# Fitting a nanobody to an acidic patch on an ABC transporter domain

The site on this target, an ABC transporter domain-containing protein, is rich in carboxylates and exposed backbone. Both are well solvated, so a binder must compensate for the water it displaces.

Target sequence: MLEVKHLHKRFGNKAVLNGISFTAERGEITVLIGVNGIGKTTIMNMIMGLIPIQKGEVSIDGQVIKGDRSKKLAYICDQIVVNKGETIFEAIAFMRTFYPNWNDEKAKKLLHFFKFKGNEVIQQLSKGNVAKVNLLLGLSLDVDFVLMDEPFSGIDIFSREQIVQLFTSDLLEGIGVILTSHEIEDIEYIVDKAILLDEGKVIKEFYAEQVREEEGKSIVDVMREVYQS

Starting nanobody (VHH): QVQLQESGGGLVQAGGSLRLSCAASGITGIIQRMAWYRQTPGKQRERIAIIFRSGSTDYVDSVKGRFTISRDDAKNTMYLQMNSLIPEDTAVYYCNLREVENLRKKTFWGRGTQVTVSS

Structure prediction before any mutation:
């Protein structure tokens, strides 16, 4: 279990995070939901150790994360592609060289799943296909949790559908996924846990299937109640 | 509709063993994973063991090395072998199953079985 406890963050005079607490489990998809600029990327960067934690903590299986996180966590953001002039095979070779937890068998399965040959030049790919390359590179690491910053933002409907199919496949088995989104309608059926953010706080944390079963509400219905009340 | 039936609970002395069973019926999609949860009075349910479709498993630290989750796919039945039981293992144990159909996840719960470990 990944656990975020009482995260606080200020940038100058602005408090961006005001006591963020939530959990994420292996084998579940957890979505951080809120408007752009609400602190979703800040939370991700603090979990990854890219921003220092001065107040609060992040733990995995009861142990506070310290030092090298590359064996436990992988981060996929919309801007990370290794040298856009390279082929997919060249990006794979780079990852294999520098990441001891690289899984070649998973990379081969993801190449096949996304229907990539491997000789495609990344700079020449559509935005949707660049998103699939980023997913391939990040998901081919043997880690406990994968963090994804806006993985569905600004891509075509067919690429989005293929990525949705990935999240219901066995390729993500046993991995905890934490992703951010400001729009949920097209992907809510793959979500296990939703975390609604506002004003630097968690305003609701709930299992989508439990709310659907017990209250007859979608994630979007809950968002309307919480954000439009 | 998927239905889950737990069995194998009861009273046992500390240091003893029990084997829980969970039989699933009414499956129309793909079983993505099955899990055991437990709940003590006044506390939230805790996932203690999970088995995925590949057969890979995960456990909470408090049961590692003592509990073993397994399944029989021919019978759609999951098991929890509980060894070296301690009084802190006293709880209601729930079977949980996730089914995927048409890109939709559905989660089902059993009614629970009581396990009581006497000192």
């Amino acid at each position: 279990m990944l656990e975020v406890k009482h995260l606080h963050k200020r940038f100058g005079n602005k408090a961006v995070l005001n006591g963020i607490s939530f959990t994420a489990e292996r084998g579940e998809i957890t979505v951080l939901i809120g408007v752009n600029g609400i602190g979703k990327t800040t939370i991700m960067n603090m979990i990854m150790g890219l921003i220092p934690i001065q107040k609060g903590e992040v733990s995995i299986d009861g142990q506070v994360i310290k030092g090298d996180r590359s064996k436990k966590l992988a981060y996929i953001c919309d801007q990370i592609v290794v040298n856009k002039g390279e082929t997919i095979f060249e990006a794979i070779a780079f990852m294999r060289t520098f990441y001891p937890n690289w899984n070649d068998e998973k990379a081969k399965k993801l190449l096949h799943f996304f229907k990539f040959k491997g000789n495609e030049v990344i700079q020449q790919l559509s935005k949707g296909n660049v998103a699939k390359v980023n997913l391939l590179l990040g998901l081919s690491l043997d880690v406990d949790f994968v963090l994804m910053d806006e993985p569905f933002s600004g891509i075509d409907i067919f690429s989005r559908e293929q990525i949705v199919q990935l999240f219901t496949s066995d390729l993500l088995e046993g991995i905890g996924v934490i992703l951010t989104s400001h729009e949920i309608e097209d992907i809510e059926y793959i979500v296990d846990k939703a975390i609604l953010l506002d004003e630097g706080k968690v305003i609701k944390e709930f299992y989508a299937e439990q709310v659907r079963e017990e209250e007859g509400k979608s994630i979007v219905d809950v968002m309307r109640e919480v954000y439009q009340s | 509709q998927v239905q889950l039936q737990e069995s194998g609970g009861g009273l046992v002395q500390a240091g003893g063993s029990l084997r829980l069973s969970c039989a699933a019926s009414g499956i129309t999609g793909i079983i993505q994973r099955m899990a055991w949860y437990r709940q003590t009075p006044g506390k939230q349910r805790e996932r203690i063991a999970i088995i995925f479709r590949s057969g890979s498993t995960d456990y909470v630290d408090s049961v590692k090395g003592r509990f073993t989750i397994s399944r029989d796919d021919a019978k759609n039945t999951m098991y929890l072998q509980m060894n070296s039981l301690i009084p802190e293992d006293t709880a209601v144990y729930y079977c949980n199953l996730r089914e995927v159909e048409n890109l939709r996840k559905k989660t089902f719960w059993g009614r629970g079985t009581q396990v009581t470990v006497s000192s």

All structures and outcomes here were computed, and none was tested experimentally. Residues are numbered sequentially along each chain, without an antibody scheme. Each round mutated the template, meaning the best nanobody so far.

## 1. Positions 32 and 52

Glutamine 32 was mutated to leucine in CDR1, and phenylalanine 52 to arginine in CDR2. Gln32 had grazed target Thr168, while Phe52 lay against target Gly27, Glu173 and Gly174. Computed binding fell sharply. The variant could not be placed reliably, perhaps because arginine covers a glycine surface less well than an aromatic ring.

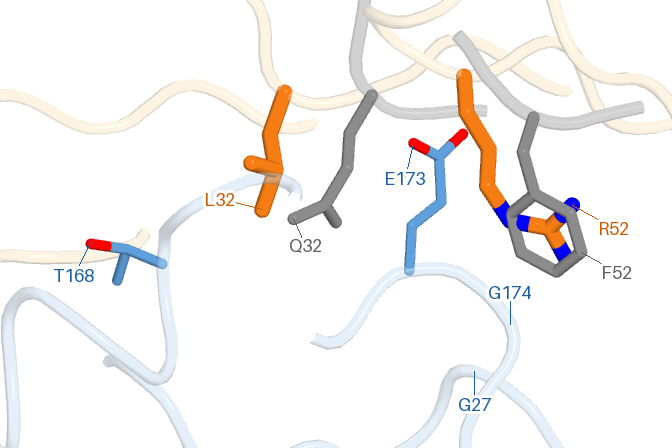
Glutamine 32 to leucine and phenylalanine 52 to arginine (old side chains gray, new orange), with target Gly27, Thr168, Glu173 and Gly174 in blue. Here and below, any dashes link polar atoms that lie close in one sampled model; the text goes by what most predictions agree on, which may be fewer bonds.

## 2. Positions 56 and 107

Serine 56, hydrogen-bonded to target Glu173, went to threonine, and CDR3 threonine 107, resting on target Glu209, to isoleucine. The prediction hardly moved, and the template stayed. Thr56 only brushed Glu173 and Ile107 kept the packing, suggesting that the serine's hydrogen bond was dispensable.

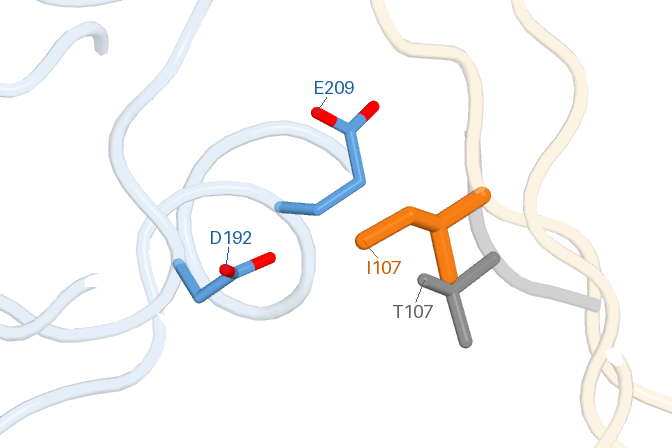
Threonine 107 to isoleucine, with target Asp192 and Glu209.

## 3. Positions 53 and 104

This round changed arginine 53 to glutamate and arginine 104 to leucine. Arg53 had made a salt bridge to target Asp170 and a backbone hydrogen bond to Glu173; Arg104 had leaned on target Tyr189. The calculation disfavored the pair and gave no dependable pose. Repulsion between Glu53 and the target's acids is a plausible cause.

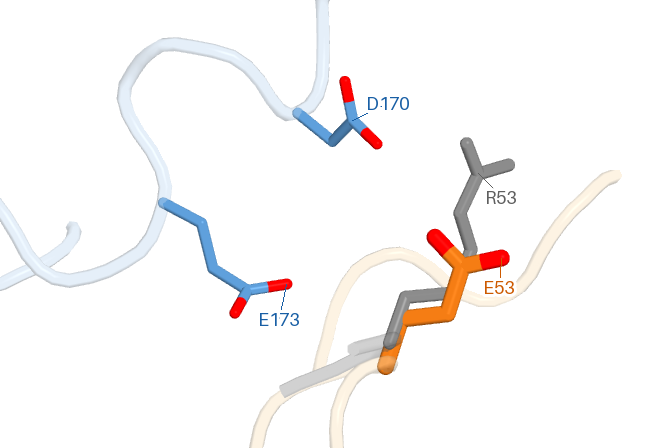
Arginine 53 to glutamate, with target Asp170 and Glu173.

## 4. Positions 52 and 105

Phenylalanine 52, over the target's glycines, was mutated to serine, and lysine 105 to glycine. Lys105 had touched target Ile190, hydrogen-bonded to its backbone and paired with Asp192. A large predicted loss followed. Placement became uncertain, probably because CDR2 and CDR3 lost side-chain contacts together.

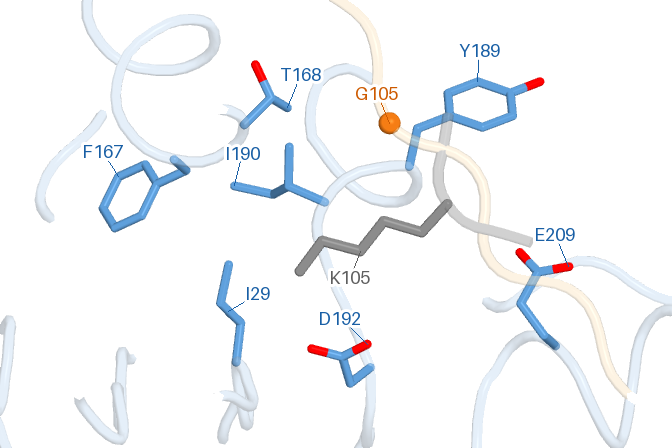
Lysine 105 to glycine, with target Tyr189, Ile190 and Asp192.

## 5. Positions 98 and 105

Arginine 98 to tyrosine accompanied lysine 105 to leucine. Both old residues had paired with target Asp192, and Arg98 also hydrogen-bonded to the target's Gly27 backbone. The variant scored far below the template, with no clear binding mode. Leaving Asp192 without these positive partners may have been costly.

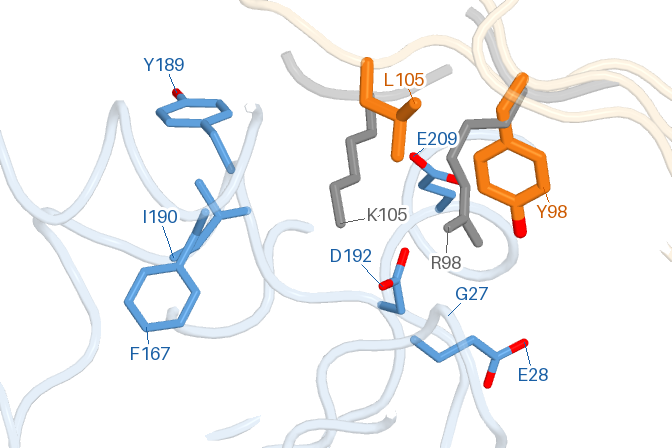
Arginine 98 to tyrosine and lysine 105 to leucine, overlaid on the earlier pose near target Gly27, Ile190 and Asp192.

## 6. Positions 103 and 105

Leucine 103, against target Gln165, was changed to proline, and lysine 105, at target Ile190 and Asp192, to asparagine. Computed binding stayed about level, so neither mutation was kept. Pro103 skimmed target Tyr189, Asn105 met target Thr168, and binder Arg53 lost its backbone hydrogen bond. Binder Arg33 now paired with Asp192 and binder Tyr37 reached target Tyr207, possibly compensating for the lysine.

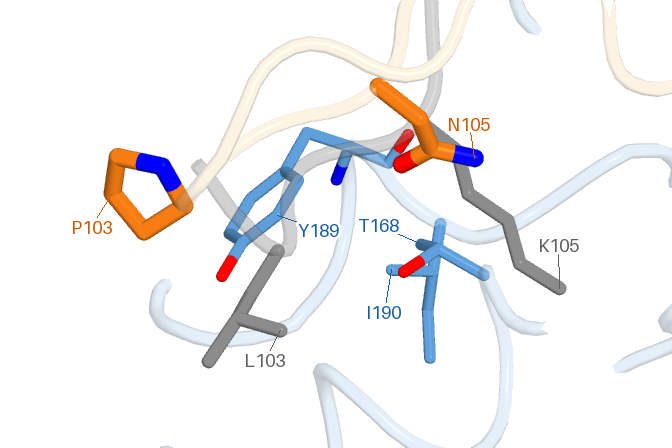
Leucine 103 to proline and lysine 105 to asparagine near target Thr168, Tyr189 and Ile190, with the old binder overlaid on the new pose.

## 7. Positions 52 and 53

The mutations were phenylalanine 52 to lysine, at the target's glycines, and arginine 53 to histidine, at target Asp170 and Glu173. They were predicted to impair binding severely, and no trustworthy pose emerged. A positive charge at 52 apparently could not replace the original ring and salt bridge.

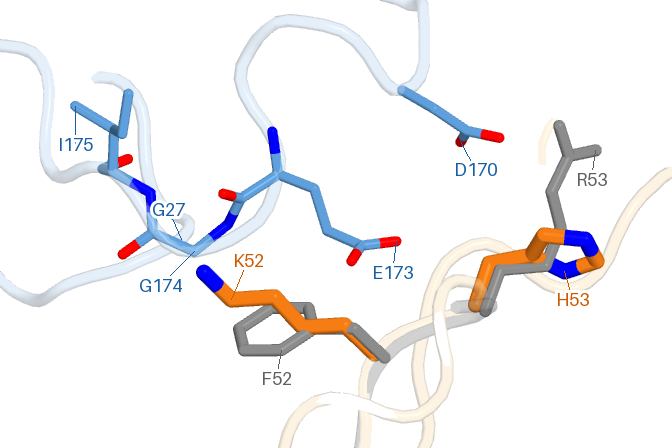
Phenylalanine 52 to lysine and arginine 53 to histidine, overlaid on the earlier pose near target Gly27, Asp170 and Glu173.

## 8. Positions 52 and 53

At the same contacts, phenylalanine 52 went to methionine and arginine 53 to tyrosine. The calculation strongly disfavored this variant and left its orientation unresolved. Hydrophobicity alone seemed insufficient: methionine lacks a flat face, and tyrosine offers target Asp170 no charge.

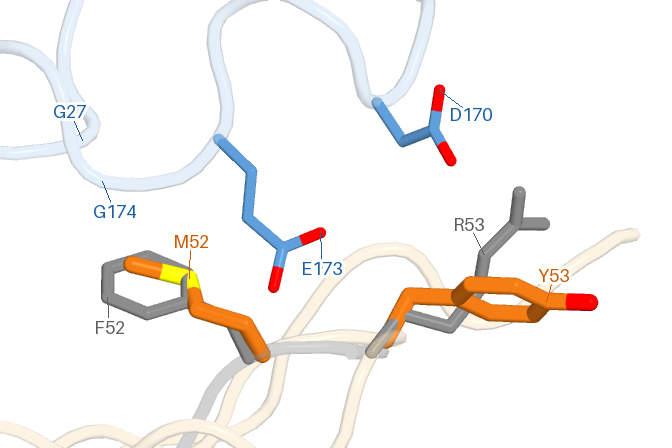
Phenylalanine 52 to methionine and arginine 53 to tyrosine, with target Gly27, Asp170 and Gly174.

## 9. Positions 58 and 98

Aspartate 58, paired with target Arg26, was mutated to asparagine, and arginine 98, linking target Gly27 and Asp192, to lysine. Computed binding went down. No reliable pose showed why, although either mutation could have weakened a charge pair.

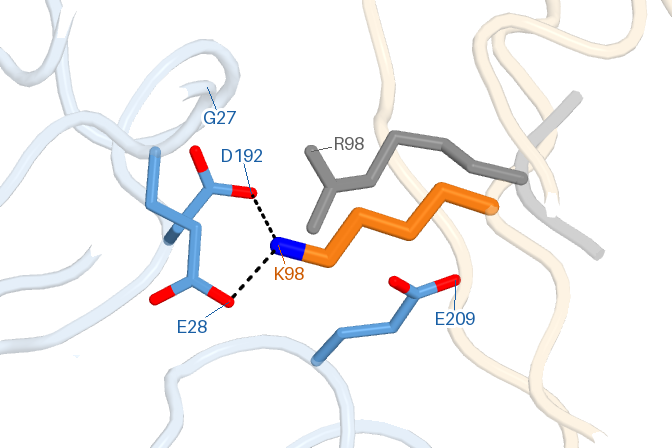
Arginine 98 to lysine, with target Gly27 and Asp192.

## 10. Positions 52 and 103

Phenylalanine 52 to tryptophan came with leucine 103 to asparagine. Phe52 had covered target Gly27, Glu173 and Gly174, and Leu103 had touched target Gln165. The predicted gain was large, and this became the template.

Both new residues kept those partners. Binder Val100 and Lys105 reached target Thr168, and Lys105 bonded backbone to backbone with target Tyr189, while salt bridges from binder Arg47 and Asp58 to target Glu28 and Arg26 disappeared. The broader indole may cover the glycines better, but neither mutation was tested alone.

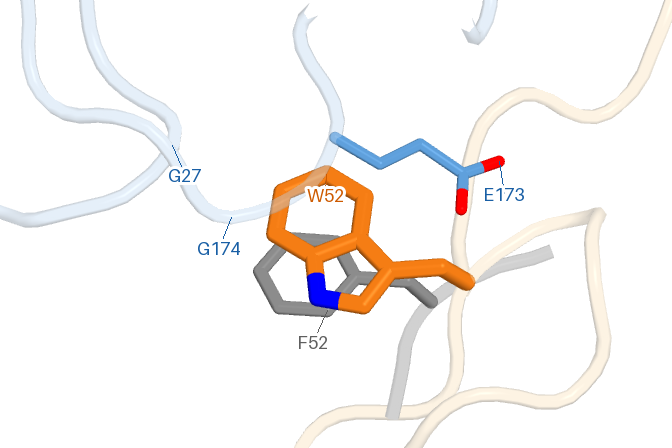
Phenylalanine 52 to tryptophan, with target Gly27, Glu173 and Gly174.

## 11. Positions 32 and 53

Glutamine 32 and arginine 53 were each mutated to lysine. In this template, Gln32 hydrogen-bonded to the target's Thr168 backbone and Arg53 only grazed target Glu173. The pair was predicted to improve binding and was carried forward.

Lys32 retained the hydrogen bond, the Lys53 backbone bonded to Glu173, and both lysines formed salt bridges with target Asp170. This charge pairing probably outweighed binder Lys105 leaving Thr168.

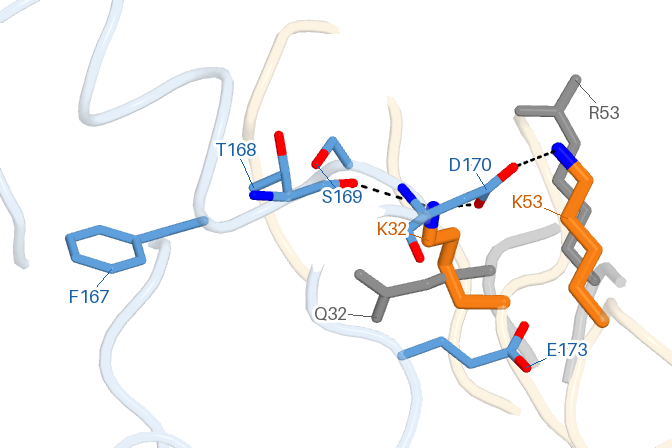
Glutamine 32 to lysine and arginine 53 to lysine, with target Thr168, Asp170 and Glu173.

## 12. Positions 98 and 107

Arginine 98, paired with target Asp192, went to lysine, and threonine 107, now hydrogen-bonded to target Glu209, to valine. The result scored far below the template. Lys98 kept the salt bridge, but Val107 merely rested on Glu209, and binder Lys53 lost its backbone hydrogen bond. The hydroxyl may have mattered in this template, although isoleucine was tolerated earlier; lysine 98, also present in round 9, remained suspect.

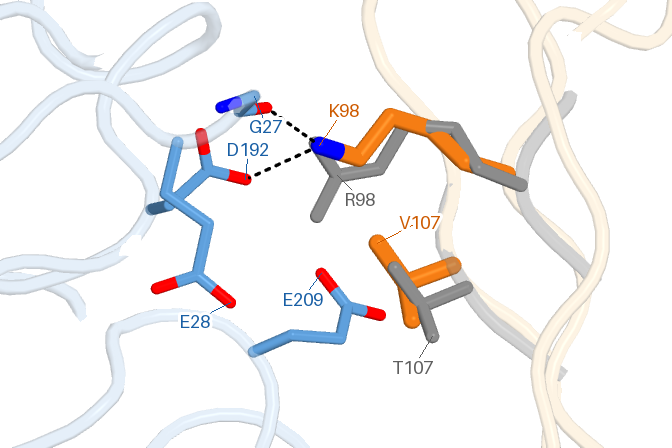
Arginine 98 to lysine and threonine 107 to valine, with target Gly27, Asp192 and Glu209.

## 13. Positions 33 and 96

Arginine 33, in faint contact with target Glu28, and asparagine 96, with no lasting target contact, were each changed to serine. The calculation favored the variant, making it the template. Neither serine engaged the target steadily, though framework Arg47 settled against target Glu25. The contacts did little to explain the gain.

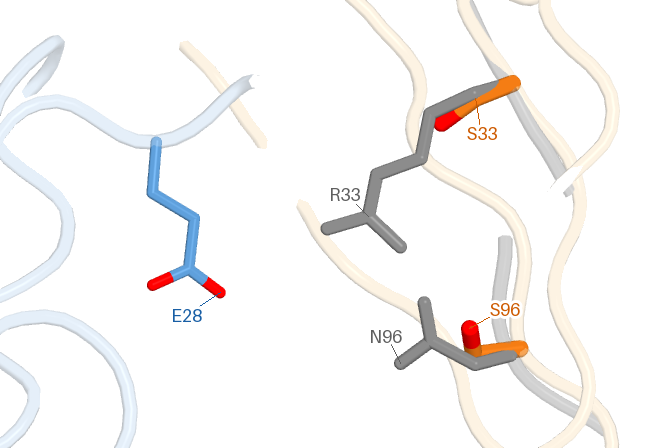
Arginine 33 to serine and asparagine 96 to serine, with target Glu28.

## 14. Positions 52 and 54

Tryptophan 52, on the target's glycines, was mutated to tyrosine, and serine 54 to leucine. Ser54 had hydrogen-bonded to target Glu173 through backbone and side chain. Computed binding dropped, and the template stood. Tyr52 kept the same partners, while Leu54 held the backbone bond and lay against target Asp170 and Glu173. The smaller ring or the missing Ser54 hydroxyl could be responsible.

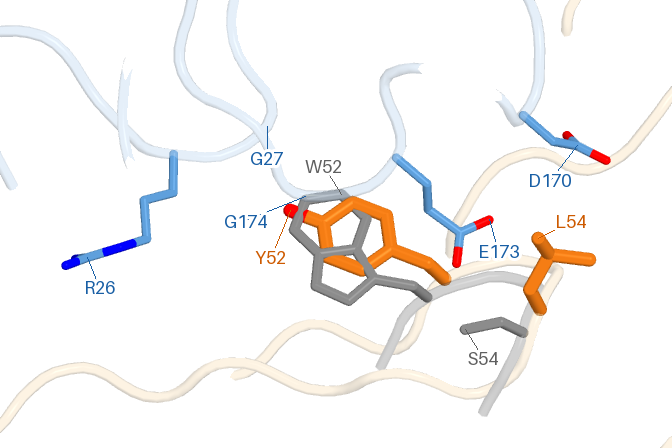
Tryptophan 52 to tyrosine and serine 54 to leucine, with target Gly27, Asp170 and Glu173.

## 15. Positions 56 and 103

Serine 56, just reaching target Glu173, went to isoleucine, and asparagine 103, by now hydrogen-bonded to target Thr168, to glycine. This gave a predicted loss and was not kept. Ile56 remained peripheral and Gly103 only brushed Thr168, so the lost hydrogen bond or a looser loop may have contributed.

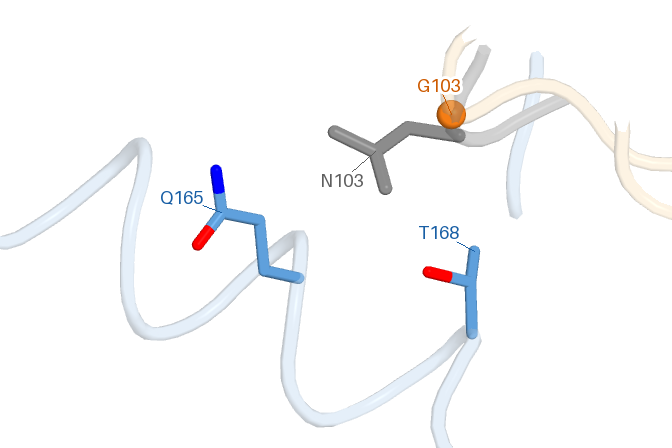
Asparagine 103 to glycine, with target Gln165 and Thr168.

## The final design and what the target favors

The best design came from round 13, combining Lys32, Ser33, Trp52, Lys53, Ser96 and Asn103. It scored far above the start, with a confidently predicted interface.

Final sequence: QVQLQESGGGLVQAGGSLRLSCAASGITGIIKSMAWYRQTPGKQRERIAIIWKSGSTDYVDSVKGRFTISRDDAKNTMYLQMNSLIPEDTAVYYCSLREVENNRKKTFWGRGTQVTVSS

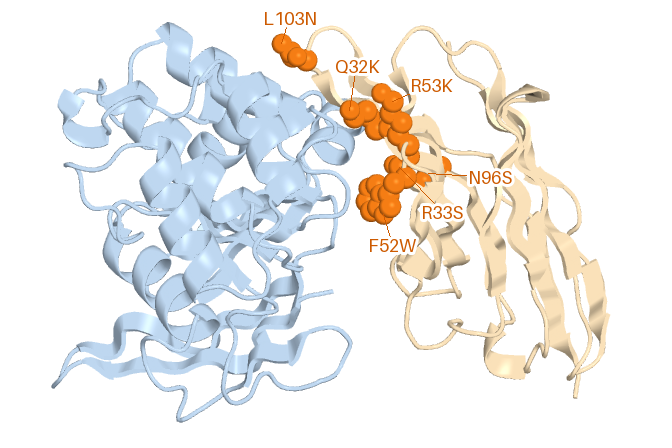
The final complex, with the target pale blue, the binder pale orange and mutated side chains as orange spheres.

The predictions favored a broad aromatic ring at binder position 52, over the target's glycines, and positive side chains facing target acids: Lys32 and Lys53 at Asp170, Arg98 and Lys105 at Asp192, Arg47 at Glu25, and Lys106 at Glu213. Small polar residues at 54, 103 and 107 hydrogen-bonded to target Glu173, Thr168 and Glu209, respectively, while binder Val100 and Arg104 covered target Thr168 and Tyr189.

Because mutations came in pairs, these preferences remain inferences. The calculations argued against nonaromatic residues at 52, losing the positive charge at 53, replacing Arg98 even with lysine, and stripping the final design's hydrogen-bonding side chains from 54, 103 and 107.